An arginine on one strand of the target, a membrane protein from Roseibacillus persicicus, offers a binder both a positive charge and a long side chain to pack against. The site also includes acidic loop residues and a patch of small hydrophobic ones.

Target sequence: MNTQGGNKLAQDVVIDGKLKFVDRLVFNGRLKGEITSEGALALQAQSLVEATITVKTVVIEGKVVGNVMATESARLLPSAVLIGNITTPSLTVDSGATFQGQATIGKPTLASK

Starting antibody Fv: VH: QVQLVQSGAEVKKPGASVKVSCRASGYTDTNYYDHWVRQAPGQGLEWMGWSNPKKGETNYTQKFQGRVTLTTDTSINTAYMELSRLRPDDTAVYYCARSKSIGSGSPRLNPWGQGTLVTVSS VL: QSVLTQPPSASGSPGQSVTISCTGTSNDIGKDLNASWYQHHPGKAPKLMIYEDWIGASGVPDRFSGSKSGNTASLTVSGLQAEDEADYYCNSYTKKGEVVFGGGTKLTVL

Computed backbone of the complex, before any changes:
């Protein structure tokens, strides 16, 4: 049997640590720490993420406190709150979203300098 | 949770007008877009336009420009779609639906009203 | 005739997977399609299933998934069940910011 859904972590999930995934993740819980992937992340409306996020794409509907690196694109939907910095080649902030921090539009560097 | 409740079915003669209401219940944000979508018998969904009462803006497809009027009474959280100079091929189920944004990403129409059947016949 | 082209029908047996496509034109949609998908049982309101090409709406089972490549979006229903029998519509914005629906696909569960 071949199941093609994405990984989904519901509102009652609480993680303190590092979350790594390969392809796709829909997250609606609470996390403190790190999220890393070469894939796509969706943070739904009830999510509360206090983390450094490094992904290919991210769609944010919930609250993020921390720095975000999206190697292809990031989108903040109307309910999104991002407090922190974001680096991405393509950033869209929908009307209603809150972004407090610095945006750097360009390809992120993965290595610290 | 917002729910959209529409007015009841209407039977009209050609040349008349119809006004369909769509009342929002539950908590309602102040910046939203009310969309109207219809489905004629045996046909797919057809988008007619939207209104945003806070911004005082409307947008209609060319097909309905001049015949459709979208209004809102914000004191009772009710949107209205009025279609004039009705023809038999305006017979359809008319839906209201709501989005928080327009023109960016993919359209996110949620929630929807239950639909209102408008029948136009002699 | 639709700006978004869907097959008029699709079918599968219970437990199988079915994929429904939705293709937009560059003239009307622009460089990339961004799609949402709706399930419509006759007599009921349409229901949002997928938005932003792949994100499942609240309360939508995981067996509904979406993907996109260029100007073609796909909805896949895995583990097909009788209640999945319905019409399925994709929609998107046009270049001019108008909403457009595909022609719809009737999904039959055999």
């Amino acid at each position: 049997m071949n199941t093609q859904g994405g990984n989904k972590l519901a509102q009652d999930v609480v993680i303190d640590g590092k979350l790594k995934f390969v392809d796709r993740l829909v997250f609606n819980g609470r996390l403190k720490g790190e999220i890393t992937s070469e894939g796509a992340l969706a943070l739904q409306a009830q999510s509360l993420v206090e983390a450094t996020i490094t992904v290919k794409t991210v769609v944010i509907e919930g609250k993020v406190v921390g720095n975000v690196m999206a190697t292809e694109s990031a989108r903040l939907l109307p309910s999104a709150v991002l407090i922190g910095n974001i680096t991405t080649p393509s950033l869209t902030v929908d009307s209603g979203a809150t972004f407090q921090g610095q945006a750097t539009i360009g390809k992120p560097t993965l290595a610290s300098k | 949770q917002v729910q959209l409740v529409q007015s009841g079915a209407e039977v009209k003669k050609p040349g008349a007008s119809v006004k369909v209401s769509c009342r929002a219940s539950g908590y309602t944000d102040t910046n939203y877009y009310d969309h109207w979508v219809r489905q004629a018998p045996g046909q797919g969904l057809e988008w007619m336009g939207w209104s945003n009462p806070k911004k005082g803006e409307t947008n209609y497809t060319q097909k309905f420009q001049g015949r459709v009027t979208l209004t809102t009474d914000t004191s009772i959280n009710t949107a209205y779609m009025e279609l004039s100079r009705l023809r038999p091929d305006d017979t359809a189920v008319y839906y209201c639906a709501r989005s928080k944004s327009i023109g960016s990403g993919s359209p996110r129409l949620n929630p929807w009203g239950q639909g209102t059947l408008v029948t136009v016949s002699s | 005739q639709s700006v978004l082209t869907q097959p008029p029908s699709a079918s599968g047996s219970p437990g199988q997977s079915v994929t429904i496509s939705c293709t937009g034109t560059s003239n009307d949609i622009g460089k990339d399609l961004n799609a949402s998908w709706y399930q419509h049982h006759p007599g009921k309101a349409p229901k949002l299933m997928i938005y932003e090409d792949w994100i499942g709406a609240s309360g939508v089972p995981d067996r509904f998934s979406g993907s996109k490549s260029g100007n073609t979006a796909s909805l896949t229903v895995s583990g097909l069940q009788a209640e999945d029998e319905a019409d399925y519509y994709c929609n998107s914005y046009t270049k001019k910011g108008e909403v457009v629906f595909g022609g719809g696909t009737k999904l039959t569960v055999l």

Every structure and binding effect described here is computed, not measured. Numbering is sequential along each chain; antibody residues are marked VH or VL, and unmarked residues belong to the target. Each mutant is built on and compared with the working design, initially the starting Fv.

## Mutant 1: VH R108Y + VL Y51D

VH Arg108 forms a salt bridge with the target's Glu61, which VL Tyr51 also packs against and hydrogen-bonds. Replacing both is computed to be strongly unfavorable. No reliable pose emerges, plausibly because Glu61 loses its positive partner and faces another carboxylate.

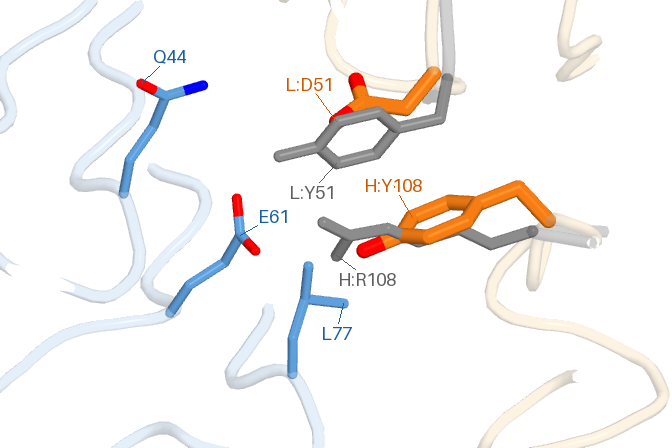
VH R108Y + VL Y51D overlaid on the earlier pose near Gln44, Glu61 and Leu77, with old side chains gray, new ones orange and target residues blue. The close-ups each come from a single predicted structure, whose polar contacts are dashed; some don't hold up in repeat predictions, and the text doesn't count them.

## Mutant 2: VH S101D + VH S104R

In CDR-H3, VH Ser101 grazes Pro78 and Asp94, while VH Ser104 hydrogen-bonds to Asp94. The pair is predicted to be highly deleterious, leaving the binding mode uncertain. The aspartate may repel Asp94, or the arginine may be too long to fit.

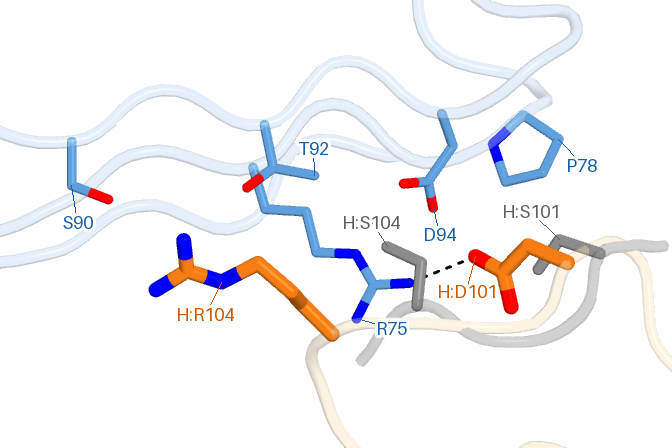
VH S101D + VH S104R beside Arg75, Pro78, Thr92 and Asp94.

## Mutant 3: VH G103E + VH S104H + VH P107A

Of these residues, only VH Ser104 makes a steady contact, its hydrogen bond to Asp94. The combination is computed to be favorable and becomes the working design. VH Glu103 and VH His104 both hydrogen-bond to Arg75 through their backbones; the glutamate also bonds to the Ser95 backbone, and the histidine rests on Thr92. VH Ala107 makes no lasting contact. Broader engagement of CDR-H3 probably helps, though no single substitution can be credited.

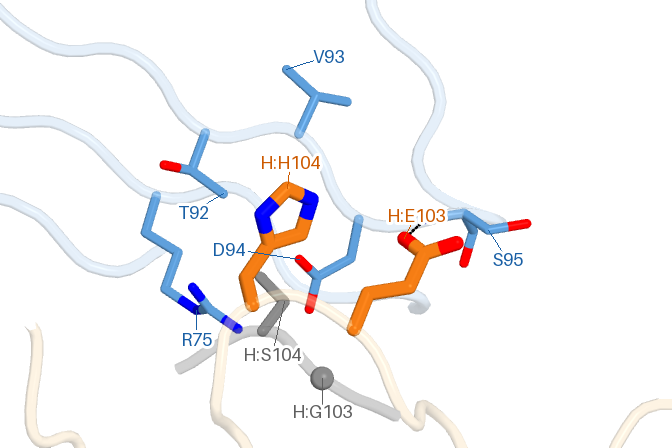
VH G103E + VH S104H with Arg75, Thr92, Asp94 and Ser95.

## Mutant 4: VH S101N + VL Y51S + VL A57V

VH Ser101 now lies against Pro78, VL Tyr51 hydrogen-bonds to Gln44 and Glu61, and VL Ala57 has no stable partner. The prediction is strongly deleterious, with no dependable pose. Serine keeps a hydroxyl but probably cannot reach where tyrosine does.

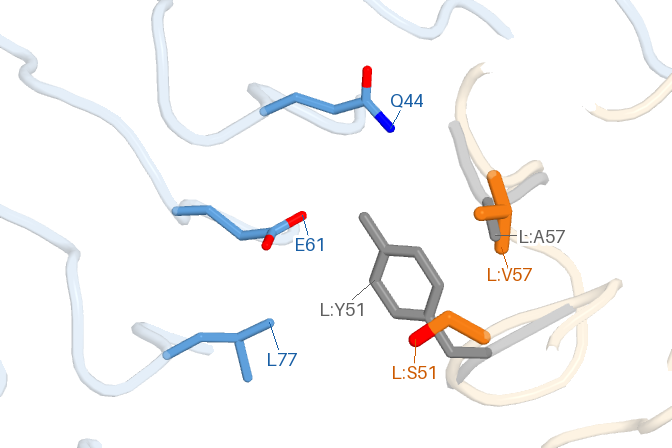
VL Y51S + VL A57V overlaid on the earlier pose near Gln44, Glu61 and Leu77.

## Mutant 5: VH S101D + VL Y51S

These substitutions again replace VH Ser101, on Pro78, and VL Tyr51, on Gln44 and Glu61. They are computed to be very unfavorable, and the antibody cannot be placed with confidence. Losing the tyrosine is a likely cause, but every mutant altering VH Ser101 so far also fares badly.

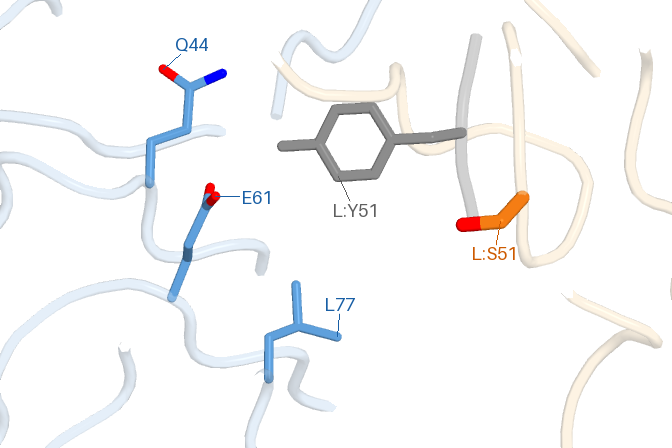
VL Y51S beside Gln44, Glu61 and Leu77.

## Mutant 6: VH K100F + VL N34Y + VL I55F

VH Lys100 leans on Pro78, VL Asn34 brushes Arg75, and VL Ile55 nestles against Ala42 and Val59. Making all three aromatic is predicted to be severely deleterious. No trustworthy pose shows why, although a rigid ring could crowd the space that isoleucine fills.

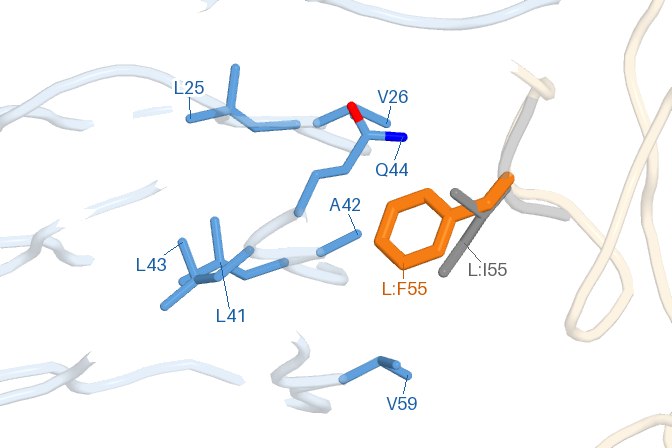
VL I55F overlaid on the earlier pose among Val26, Ala42 and Val59.

## Mutant 7: VH K55R + VH K100T

VH Lys55, in CDR-H2, only skims Ser95, while VH Lys100 contacts Pro78. This mutant is predicted to be neutral and is not carried forward. VH Arg55 gains a hydrogen bond to Ser95 and VH Thr100 still meets Pro78, suggesting that the proline contact needs no positive charge.

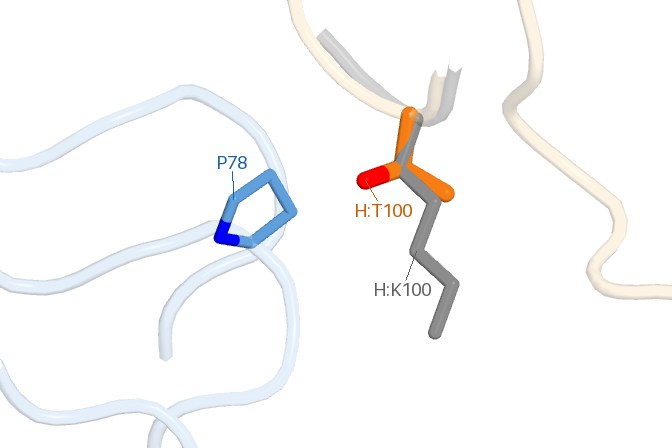
VH K100T next to Pro78.

## Mutant 8: VH K100E + VH S101N + VL W54F

VH Lys100 and VH Ser101 both touch Pro78, and VL Trp54 spreads across Arg24, Val26, Ala40, Leu41 and Ala42. The computed effect is strongly unfavorable, and the pose is uncertain. Phenylalanine may cover too little of these strands, though the VH substitutions could also be responsible.

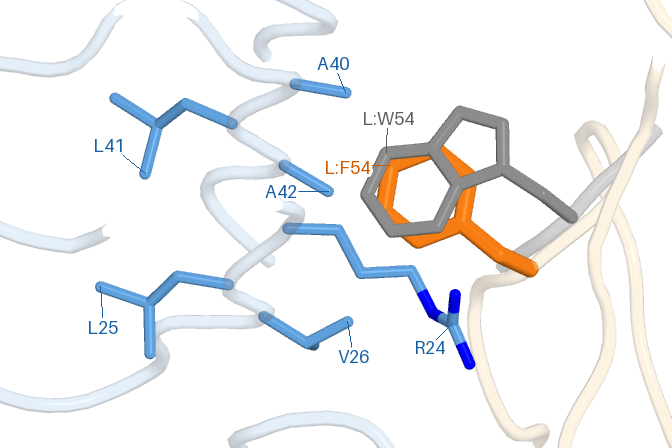
VL W54F over Arg24 to Val26 and Ala40 to Ala42.

## Mutant 9: VH N110D + VL N34Y

VH Asn110 has no steady target contact, and VL Asn34, in CDR-L1, scarcely reaches Arg75. The pair is predicted to be beneficial, and both join the working design. VL Tyr34 packs against Arg75, a pairing that suits an aromatic ring and a cation. Elsewhere, VH Glu103 gains a hydrogen bond to Ser95, as does VH His104 to Asp94. VH Asp110 has no stable hold on the target but might help shape CDR-H3.

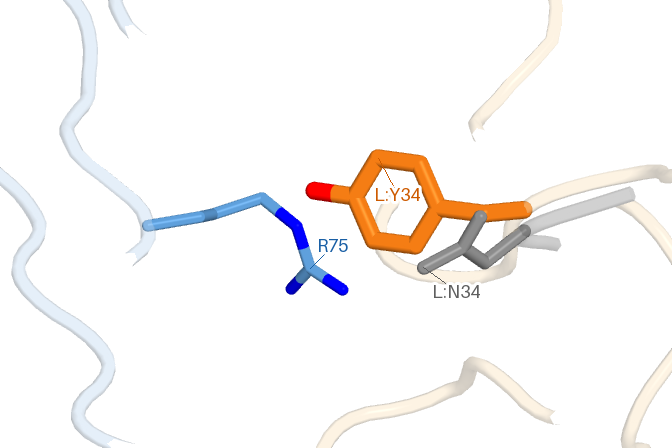
VL N34Y beside Arg75.

## Mutant 10: VL Y34Q + VL E52K

VL Tyr34 rests on Arg75, while VL Glu52 forms a salt bridge with it and touches Leu77. Changing both is computed to be highly unfavorable. No convincing pose remains, probably because Arg75 loses the ring and meets a like charge.

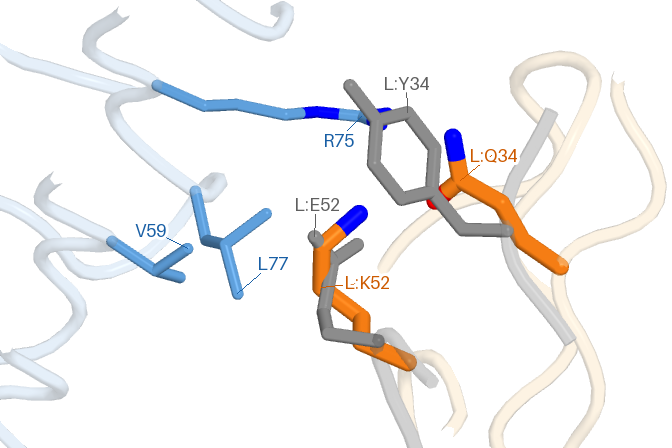
VL Y34Q + VL E52K with Val59, Arg75 and Leu77.

## Mutant 11: VH K100M + VH E103Y

VH Lys100 sits on Pro78; VH Glu103 hydrogen-bonds to Ser95 but lies near the similarly charged Asp94. The result is predicted to be deleterious. VH Met100 preserves the proline contact, whereas VH Tyr103 finds no steady partner. The Ser95 bonds seem worth more than relief from charge repulsion.

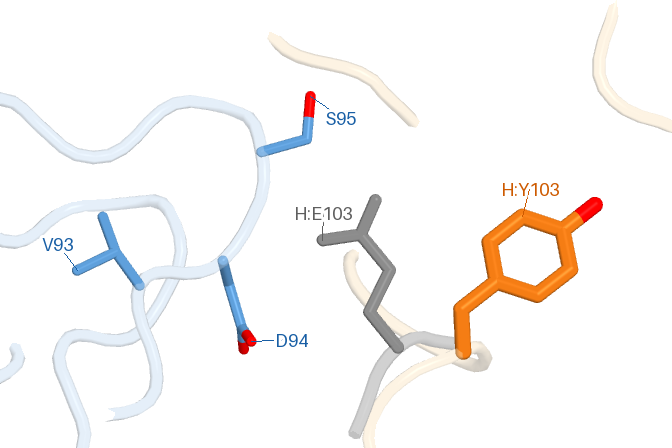
VH E103Y near Val93, Asp94 and Ser95.

## Mutant 12: VH E103I + VL Y34R + VL W54E

VH Glu103 bonds to Ser95, VL Tyr34 contacts Arg75, and VL Trp54 covers the patch around Val26 and Ala42. This set is computed to be very unfavorable, with no reliable pose. Each substitution could contribute: isoleucine's side chain cannot hydrogen-bond, arginine may repel Arg75, and glutamate brings charge to a largely nonpolar surface.

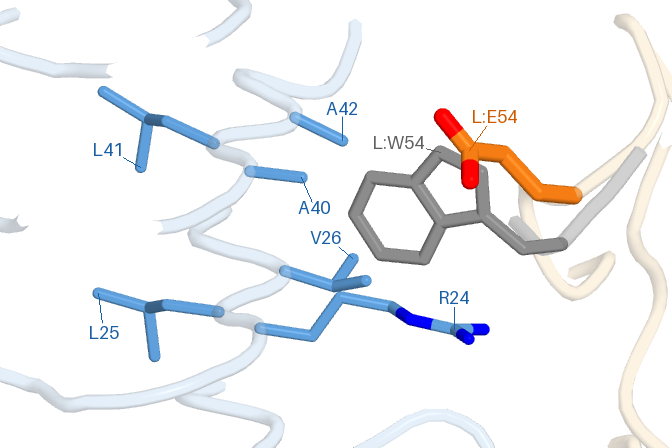
VL W54E facing Arg24 to Val26 and Ala40 to Ala42.

## Mutant 13: VH R108Y + VL W54L

VH Arg108 pairs with Glu61, and VL Trp54 lies across the hydrophobic patch. Their replacement is predicted to be severely deleterious, and the complex is poorly defined. Tyrosine cannot form the salt bridge and leucine lacks tryptophan's broad face; either loss might explain the result.

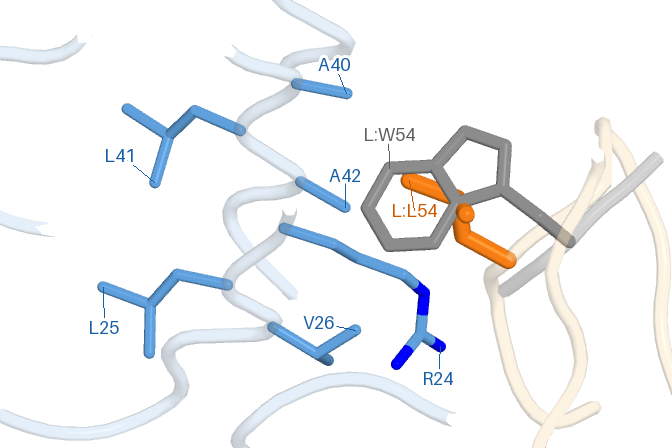
VL W54L against Arg24 to Val26 and Ala40 to Ala42.

## Mutant 14: VH S106G + VL Y34F

VH Ser106 lightly touches Arg75, against which VL Tyr34 packs. The mutant is computed to be unfavorable. VL Phe34 keeps that packing, but VH Gly106 makes no stable contact and VH Glu103 loses a hydrogen bond to Ser95. Glycine may loosen CDR-H3, though a role for the tyrosine hydroxyl cannot be excluded.

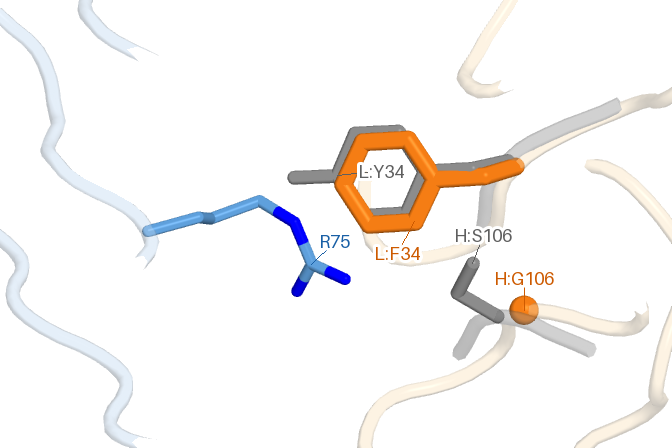
VH S106G + VL Y34F around Arg75.

## Mutant 15: VH R108L + VL G56Y + VL A57G

VH Arg108 bridges to Glu61, the VL Gly56 backbone bonds to Gln44, and VL Ala57 grazes Lys8. The predicted effect is strongly deleterious. VL Tyr56 keeps the Gln44 bond, hydrogen-bonds to the Gly5 and Gly6 backbones, and packs against those glycines, Lys8 and Val26; VL Glu52 adds packing on Arg75. However, VH Leu108 and VL Gly57 make no steady contacts, and VH Ser101 and VH His104 lose their bonds to Asp94. The new contacts apparently cannot repay the loss of these bonds and the salt bridge.

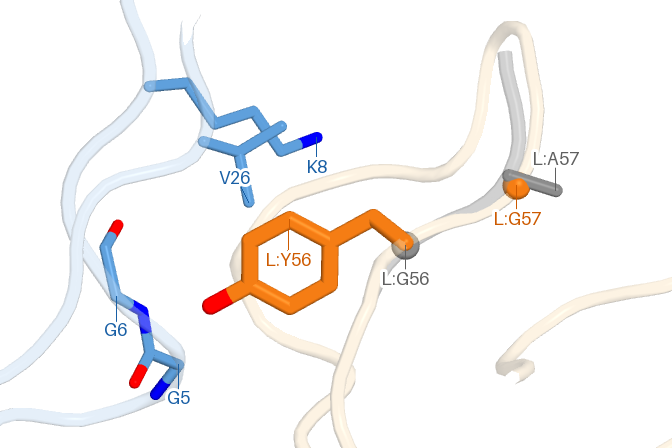
VL G56Y + VL A57G with Gly5, Gly6, Lys8 and Val26.

## What the predictions favor

The best design is mutant 9, carrying VH G103E + VH S104H + VH P107A + VH N110D + VL N34Y. It is computed to be far more favorable than the start, with a confidently modelled interface.

Final sequence: VH: QVQLVQSGAEVKKPGASVKVSCRASGYTDTNYYDHWVRQAPGQGLEWMGWSNPKKGETNYTQKFQGRVTLTTDTSINTAYMELSRLRPDDTAVYYCARSKSIEHGSARLDPWGQGTLVTVSS VL: QSVLTQPPSASGSPGQSVTISCTGTSNDIGKDLYASWYQHHPGKAPKLMIYEDWIGASGVPDRFSGSKSGNTASLTVSGLQAEDEADYYCNSYTKKGEVVFGGGTKLTVL

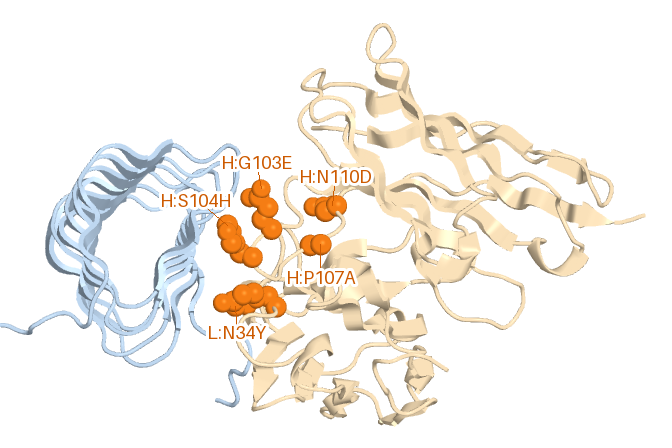
The whole final complex, with the target pale blue, the antibody pale orange and side chains that differ from the start as orange spheres.

The predictions favor surrounding Arg75 with an acid at VL 52, a tyrosine at VL 34 and the backbone of VH 104. Glu61 is best met by a positive charge and a far-reaching hydroxyl, supplied by VH Arg108 and VL Tyr51. The hydrophobic strands suit broad VL Trp54 beside aliphatic VL Ile55. Asp94 and Ser95 call for hydrogen-bonding side chains, here VH Ser101, VH Glu103 and VH His104, whereas the Pro78 contact at VH 100 seems more tolerant. The VL framework extends the interface to Gln4, Lys8 and Arg24, including a salt bridge from VL Asp62 to Lys8.

Because the substitutions come in groups, these preferences are inferences. They argue against placing like charges beside Arg75 or Glu61, shrinking VL Tyr51 or VL Trp54, and trading CDR-H3's polar contacts for extra packing elsewhere.